# Minibinder mutations against a PepSY domain-containing protein

The target was a PepSY domain-containing protein from *Rhodovarius crocodyli*.

Target sequence: MRRMLTIAGMGTLLLLGATHLAPAADDHERARRAFEAGEIRSLAEILTTVEERYLGRVIEAELEREDGIWQYEIKVQPPTGRPYKVEVNATTGEILRASGQAQERPR

Starting binder sequence: EPDFELRVLLQPDGSVVVEFRRDGRIVAVVSIKDELIRAPRRVIRSKLELFAILLGLEPPTDEQVDEVIRQLREILGRQ

Folding the sequences together gives this model.
Amino acid sequence: MRRMLTIAGMGTLLLLGATHLAPAADDHERARRAFEAGEIRSLAEILTTVEERYLGRVIEAELEREDGIWQYEIKVQPPTGRPYKVEVNATTGEILRASGQAQERPR
Amino acid sequence: EPDFELRVLLQPDGSVVVEFRRDGRIVAVVSIKDELIRAPRRVIRSKLELFAILLGLEPPTDEQVDEVIRQLREILGRQ
Repeated sequence: MRRMLTIAGMGTLLLLGATHLAPAADDHERARRAFEAGEIRSLAEILTTVEERYLGRVIEAELEREDGIWQYEIKVQPPTGRPYKVEVNATTGEILRASGQAQERPR
Repeated sequence: EPDFELRVLLQPDGSVVVEFRRDGRIVAVVSIKDELIRAPRRVIRSKLELFAILLGLEPPTDEQVDEVIRQLREILGRQ
């Protein structure tokens, strides 16, 4: 009877490992590996893309993975108005969406 | 010797960011979420290293990481 307890103990250990080991450092390492594999474009390239198309100064950047897609979230402070967000596919460089009072540059 | 500087900034809306600066210019502003302010040194270092790599910069030195952590903890102590 007690031999089945060992299996339950290993299962508990795996659950603790999975639940306890969702730390931000593992996410950062996953992102680094993706960048080194060529799956993520550099932030410098993405910032250039955003600054060429959108009016304002970049005041915040974040890299996230949503729905299996790496994306940069870029917060932009326009000359007038509230900050707005531009989300960019980190793999393709494609603008996914612009939220808030996004302001595209005139030509 | 590092080719960039790091500066922690508490913004008026209460958000915390780390500025990556090179040659007196801000090259990026990286988000620090509330859970990272209290995070272990290893976790904070890994984020700073990640964004340095994404910007084509050298990894931050131990001294730079320790100074960022000191500033983050100082901000936490004010709240």

All structures and binding effects described here were computed and would need to be confirmed by experiment.

## p.Arg42Asp

Predicted binding of p.Arg42Asp was equivalent to that of the parent sequence, meaning the best design so far. Arg42, in the binder's first helix, only grazed target Ala25, and aspartate made no steady contact. The charge reversal probably had little to disturb, and it was not kept.

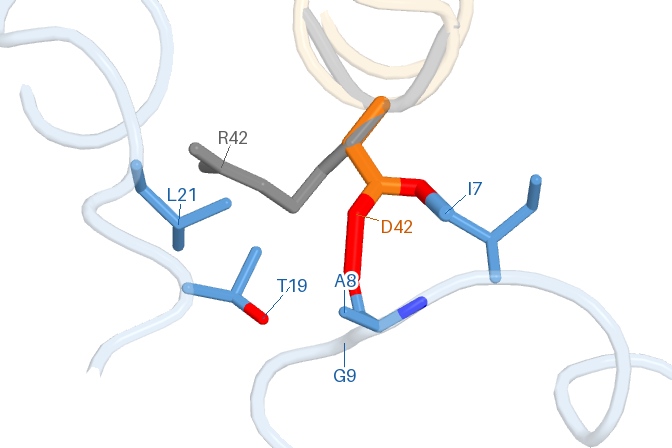
Close-up of p.Arg42Asp with the old binder laid onto the new pose, showing the old side chain in gray, the new one in orange and target residues, including Thr19 and Leu21, in blue. Here and below, any dashes link polar atoms that lie close in one sampled model; some don't hold up in repeat predictions, and the text doesn't count them.

## p.Leu36Ser

The p.Leu36Ser mutation weakened the predicted interaction and was dropped. The binder's loop residue Leu36 had brushed target Ala24, whereas the small, polar serine made no lasting contact. So light a touch did not fully explain the loss.

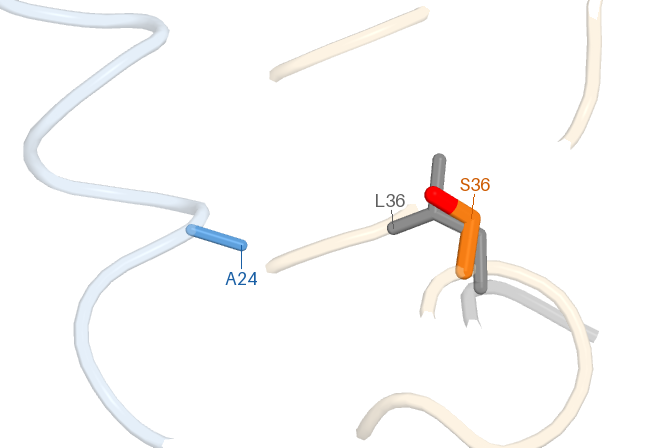
Close-up of p.Leu36Ser with target Ala24.

## p.Phe4Tyr/p.Asp23Asn/p.Ile53Ala

With p.Phe4Tyr/p.Asp23Asn/p.Ile53Ala, the binder's predicted engagement was enhanced, and this mutant became the parent sequence. Binder loop positions 4 and 23 had no steady target contact before or after. In the first helix, Ile53 had packed against target Arg32 and Phe35, and the shorter alanine kept only Phe35. Binder Lys33 gained packing against target Glu62. These contacts offered no clear explanation, and no single mutation could be credited.

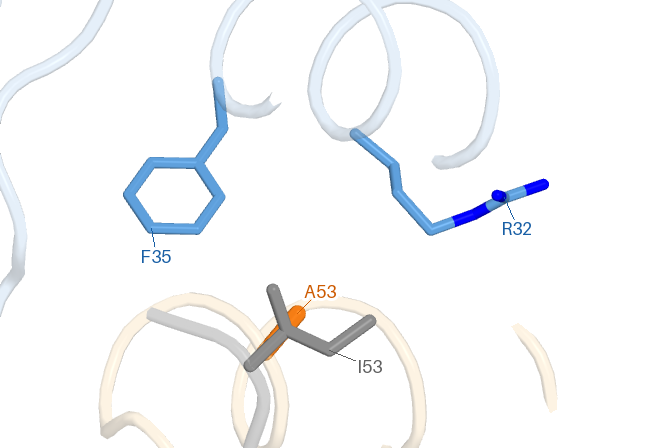
Close-up of p.Ile53Ala with target Arg32 and Phe35.

## p.Ser15Gly/p.Val27Leu/p.Leu50Met

Predicted binding by p.Ser15Gly/p.Val27Leu/p.Leu50Met trailed that of the parent sequence, which was retained. In the binder's strands, Gly15 gave up serine's faint contact with target Glu60, while Leu27 skimmed target Leu47 as valine had. In its first helix, Met50 still lay against target His28 and Ala31 but exchanged Arg32 for Leu63.

Packing also disappeared between binder Ser31 and target Glu62, binder Phe51 and target Leu63, and binder Ala53 and target Phe35. The flexible methionine may have unsettled its neighbors, although glycine could also have loosened its strand.

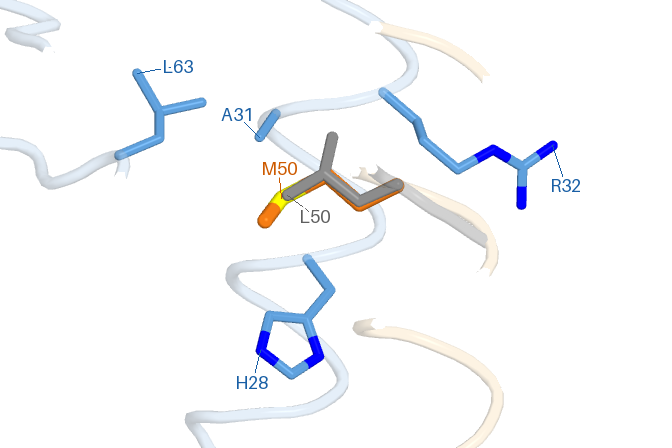
Close-up of p.Leu50Met with target His28, Ala31, Arg32 and Leu63.

## p.Glu1Pro/p.Ala53Ile/p.Ile69Val

The binder bearing p.Glu1Pro/p.Ala53Ile/p.Ile69Val performed like the parent sequence in the predictions and was not adopted. Neither the binder's N-terminal residue nor position 69, in its second helix, made steady target contact in either form. Restoring Ile53 recovered packing against target Arg32 alongside Phe35. Either side chain therefore seemed acceptable, which cast doubt on alanine as the source of the earlier gain.

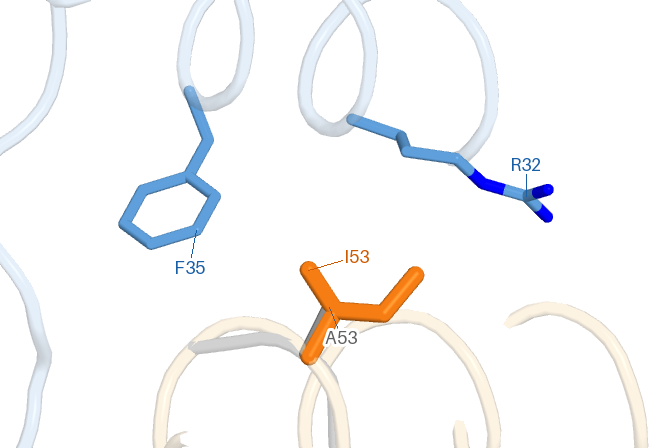
Close-up of p.Ala53Ile with target Arg32 and Phe35.

## p.Lys33Leu/p.Val43Met/p.Ser46Tyr

The p.Lys33Leu/p.Val43Met/p.Ser46Tyr mutant was expected to bind far more weakly and was discarded. Leucine at binder loop position 33 lost lysine's packing against the acidic target Glu62. In the first helix, Met43 packed against target Ala24, where valine had lightly touched Ala24, Ala25 and His28. Binder Ser46 had rested against the latter two and hydrogen-bonded to His28, but tyrosine only grazed them.

Binder Gln11 and Lys47 also lost hydrogen bonds to target Ile59 and His28, respectively, and binder Phe51 left target Leu63. The bulkier side chains may have pushed the helices out of alignment, though losing the lysine could have contributed too.

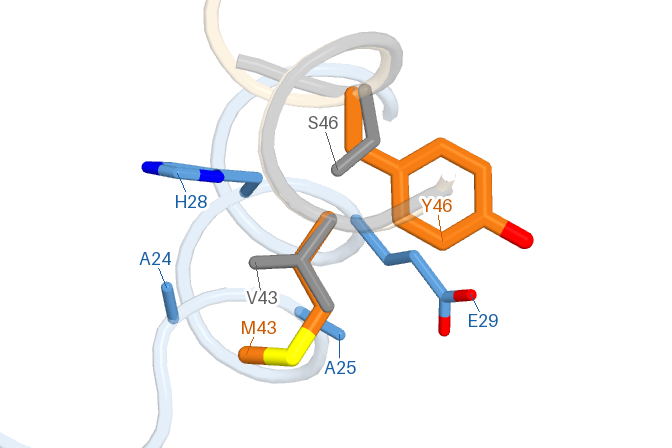
Close-up of p.Val43Met/p.Ser46Tyr with target Ala24, Ala25, His28 and Glu29, the old binder laid onto the new pose.

## p.Gln79Leu

Against the parent sequence, p.Gln79Leu came out equivalent in predicted binding and was not kept. The binder's last residue had no steady target contact as either glutamine or leucine, so the added hydrophobic surface apparently found no partner.

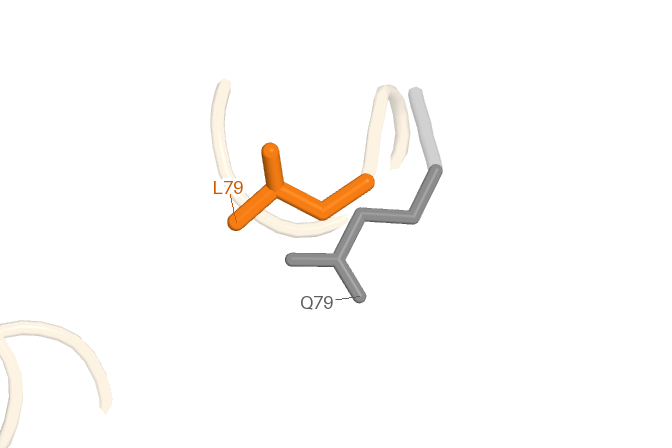
Close-up of p.Gln79Leu, with no target residue near enough to be drawn.

## p.Ala53Asn/p.Leu54Lys/p.Leu55Phe

The p.Ala53Asn/p.Leu54Lys/p.Leu55Phe mutations severely weakened the predicted interaction and were rejected. The mutant could not be placed reliably on the target, so its contacts were unknown.

In the parent sequence, these residues of the binder's first helix had covered a hydrophobic patch. Ala53 met target Phe35, and Leu55 met target Leu43. Leu54 packed against target Phe35 and Tyr72 and shared a backbone hydrogen bond with Leu43. A polar amide, a charge and a larger ring plausibly suited this patch poorly, but their effects could not be separated.

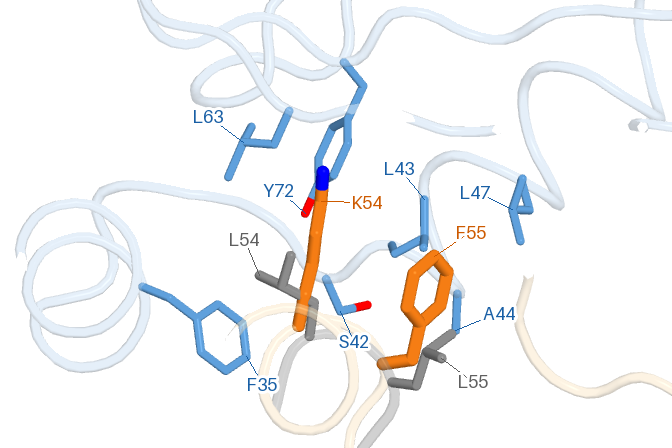
Close-up of p.Leu54Lys/p.Leu55Phe laid onto the earlier design's pose, with target residues including Phe35, Leu43 and Tyr72.

## p.Val29Pro

Once the binder took on p.Val29Pro, its predicted engagement was enhanced, and this mutant became the parent sequence. Val29, in the binder's third strand, had packed against Ile59 and Glu60 on a target strand and formed a backbone hydrogen bond with Ala61. Proline kept all of these and added packing against target Val58.

Proline often disrupts strands because it lacks a backbone NH, but its carbonyl can still accept a hydrogen bond. Here the ring probably helped by widening the contact, and perhaps by stiffening the strand in a suitable shape.

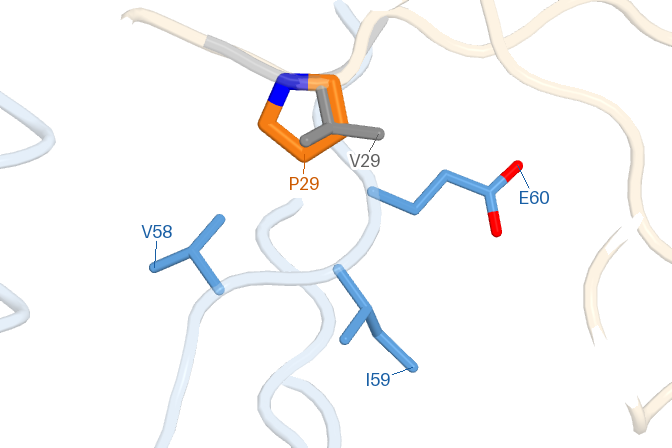
Close-up of p.Val29Pro with target Val58, Ile59 and Glu60.

## p.Arg42Lys

Predicted binding by p.Arg42Lys resembled that of the parent sequence, which stayed in place. Binder Arg42 now only brushed target Ala18, and lysine made no consistent contact. Together with the aspartate result, this suggested that charge mattered little at this peripheral position.

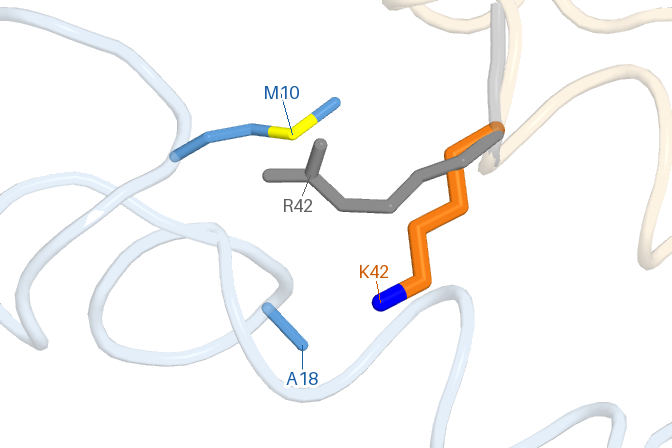
Close-up of p.Arg42Lys with target Met10 and Ala18.

## p.Gln11Asp/p.Pro40Tyr/p.Leu54Glu

The binder bearing p.Gln11Asp/p.Pro40Tyr/p.Leu54Glu fell far short of the parent sequence in the predictions and was set aside. No dependable binding arrangement emerged. Previously, Gln11 in the binder's first strand had hydrogen-bonded to the backbone of target Ile59, its loop residue Pro40 had packed against target Leu21, and its Leu54 had lain against target Phe35 and Tyr72.

Both mutants with a charge at position 54 thus fared badly, consistent with a cost for burying charge beside aromatic rings. Each carried other mutations, however, so this remained an inference.

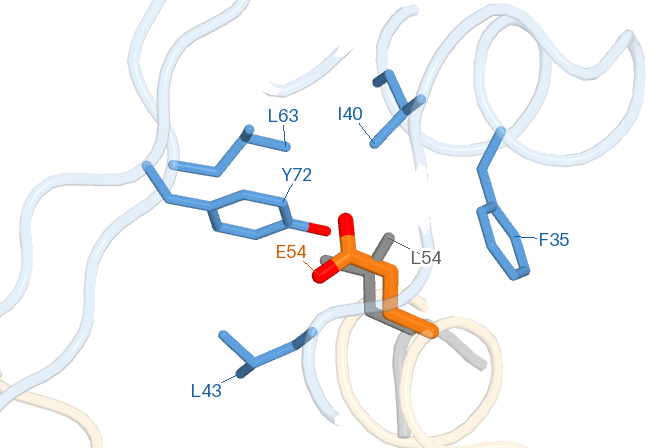
Close-up of p.Leu54Glu laid onto the earlier design's pose, with target residues including Phe35, Leu43 and Tyr72.

## p.Val17Glu/p.Ala28Gly/p.Arg42Glu

The p.Val17Glu/p.Ala28Gly/p.Arg42Glu mutations were expected to weaken binding greatly and were not retained. Like valine, Glu17 in the binder's second strand packed against target Glu60, but it brought two negative charges together. Gly28, in the third strand, lost alanine's light contacts with target Leu43 and Leu47, and binder Glu42 no longer reached target Ala18. Binder Gln11 lost its hydrogen bond to target Ile59, and binder Asp13 its salt bridge with target Lys75.

Since position 42 had tolerated aspartate, repulsion at position 17 or a strand loosened by glycine seemed likelier causes.

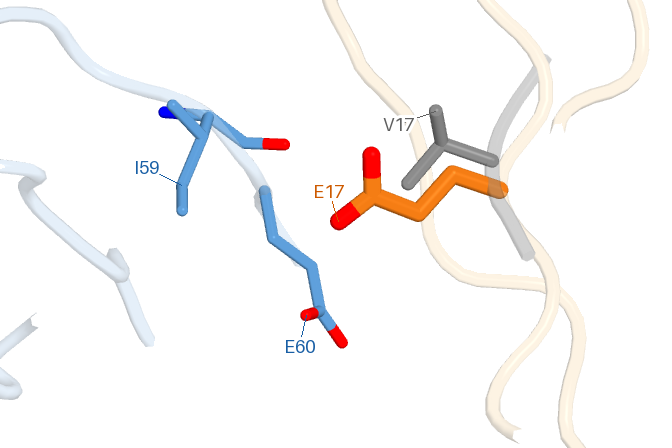
Close-up of p.Val17Glu with target Ile59 and Glu60.

## p.Ala39Ser

Compared with the parent sequence, p.Ala39Ser was equivalent in predicted binding and was not carried forward. The binder's loop residue Ala39 had only skimmed target Leu21. The similarly small serine lost that contact, which apparently contributed little.

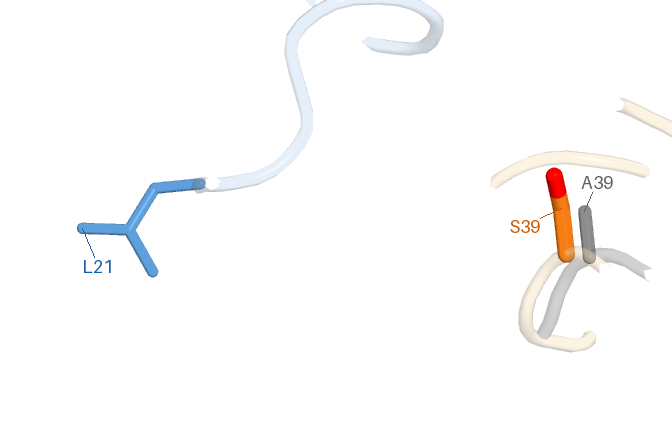
Close-up of p.Ala39Ser with target Leu21.

## p.Pro40Ala/p.Ser46Arg/p.Leu50Ser

The p.Pro40Ala/p.Ser46Arg/p.Leu50Ser mutations weakened the predicted interaction and were dropped. Binder Ala40 lost proline's packing against target Leu21. Binder Arg46 lay against target Ala25, abandoning serine's hydrogen bond and packing with His28. Binder Ser50 still touched target His28 and hydrogen-bonded to its backbone, but no longer covered Ala31 and Arg32.

Binder Lys47 also lost its backbone hydrogen bond with target His28, and binder Ala53 shifted from target Phe35 to Arg32. The new polar contact apparently could not repay these combined losses.

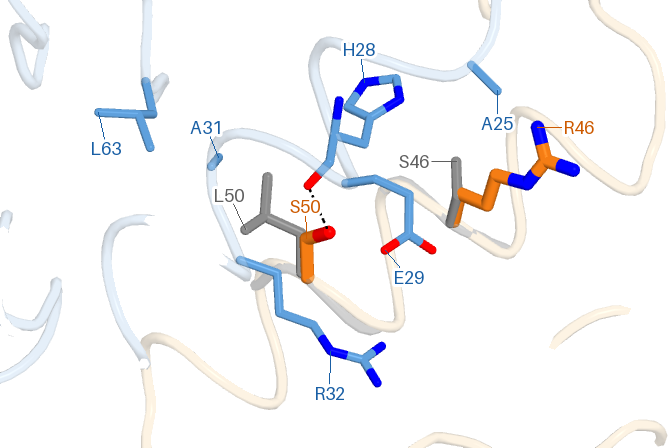
Close-up of p.Ser46Arg/p.Leu50Ser with target residues including Ala25, His28, Ala31 and Arg32.

## p.Lys47Arg/p.Leu50Ile/p.Phe51Leu

With p.Lys47Arg/p.Leu50Ile/p.Phe51Leu, predicted engagement was sharply impaired, and the parent sequence stood. All three positions lay in the binder's first helix. Arg47 packed against target His28 and hydrogen-bonded to it and to the Ala24 backbone, but lacked lysine's salt bridge with Glu62. Ile50 kept target His28 and Arg32 while losing Ala31. Phe51 had packed against target Leu43, Glu62 and Leu63, whereas leucine merely brushed His28.

Elsewhere, binder Ala53 left target Phe35. Binder Ser31 gained a hydrogen bond to the target's Ala61 backbone, binder Lys33 a salt bridge with target Glu62, and binder Glu35 packing against target Ala24. These gains seemingly could not replace the lost hydrophobic packing and the Lys47 salt bridge.

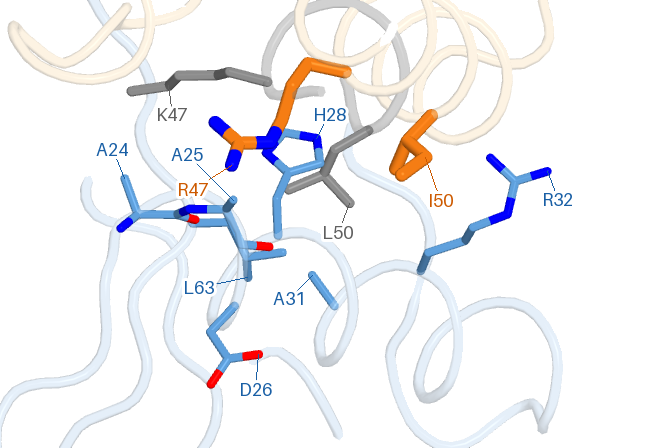
Close-up of p.Lys47Arg/p.Leu50Ile with target residues including Ala24, His28, Ala31 and Arg32.

## p.Phe51Leu

Predicted binding by p.Phe51Leu alone trailed far behind that of the parent sequence, and it was rejected. Binder Leu51 kept none of the ring's contacts with target Leu43, Glu62 and Leu63. The new bonds from binder Ser31 and Lys33 reappeared, and binder Lys47 lost its salt bridge with target Glu62 despite being unchanged.

This mutation was therefore enough to cause a large predicted loss, without the other two. Leucine was hydrophobic too, but probably too short to span the space between the target's helix and strand.

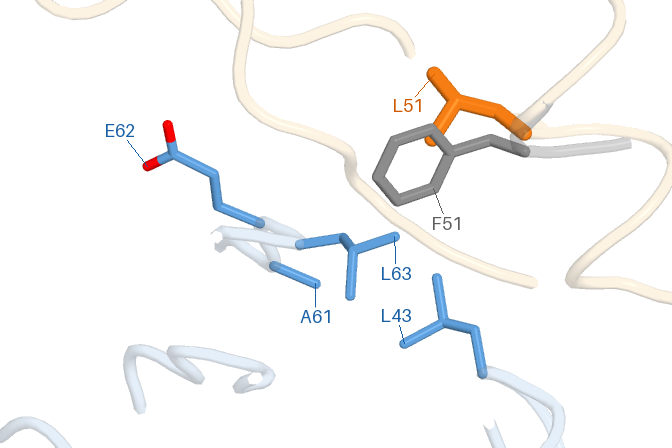
Close-up of p.Phe51Leu with target Leu43, Ala61, Glu62 and Leu63.

## The final design

The best design carried p.Phe4Tyr/p.Asp23Asn/p.Val29Pro/p.Ile53Ala. It was predicted to bind far better than the starting binder, through a confidently modelled interface.

Final binder sequence: EPDYELRVLLQPDGSVVVEFRRNGRIVAPVSIKDELIRAPRRVIRSKLELFAALLGLEPPTDEQVDEVIRQLREILGRQ

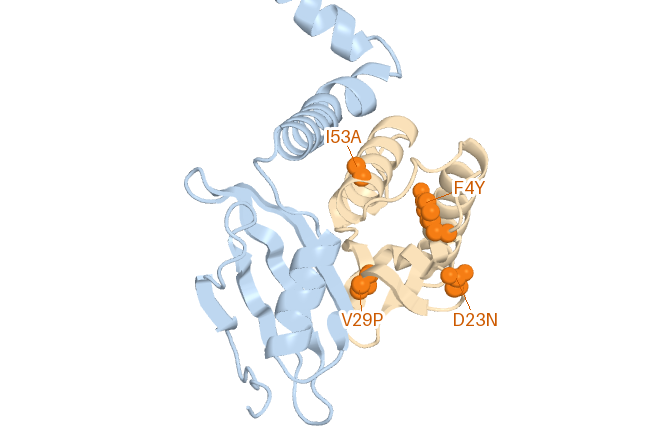
The whole final complex, with the target in pale blue, the binder in pale orange and side chains that differ from the start as orange spheres.

## What the predictions favored against this target

The predictions favored a binder that paired a strand with the target's Val58 to Glu62 segment and laid a helix across His28, Phe35 and Leu43. On the strand side, binder Pro29 and Ser31 both made backbone hydrogen bonds with target Ala61, and proline was the only mutation shown to help on its own. Binder Ser31 and the uncharged Val17 lay against target Glu60, while binder Gln11 bonded to the target's Ile59 backbone.

On the helix, the clearest preference was for a large aromatic side chain at binder position 51, where phenylalanine reached target Leu43 and Leu63. Evidence from combined mutations also favored leucines at binder positions 50, 54 and 55, alanine or isoleucine at 53, and a small hydrogen-bonding residue at 46 beside target His28. In the binder's loops, Leu36 was preferred to serine, and Pro40 covered target Leu21.

Complementary charges surrounded this core: binder Lys47 with target Glu62, binder Lys33 with target Glu64, and binder Asp13 with target Lys75. Binder Glu49 paired with target Arg32, although it also sat near the like-charged Glu29.

The predictions argued against shrinking binder Phe51 and, less directly, against charge at position 54, bulk at 46, an acid facing target Glu60 and glycine in the strands. Single mutations at binder positions 39, 42 and 79 made no appreciable difference to predicted binding.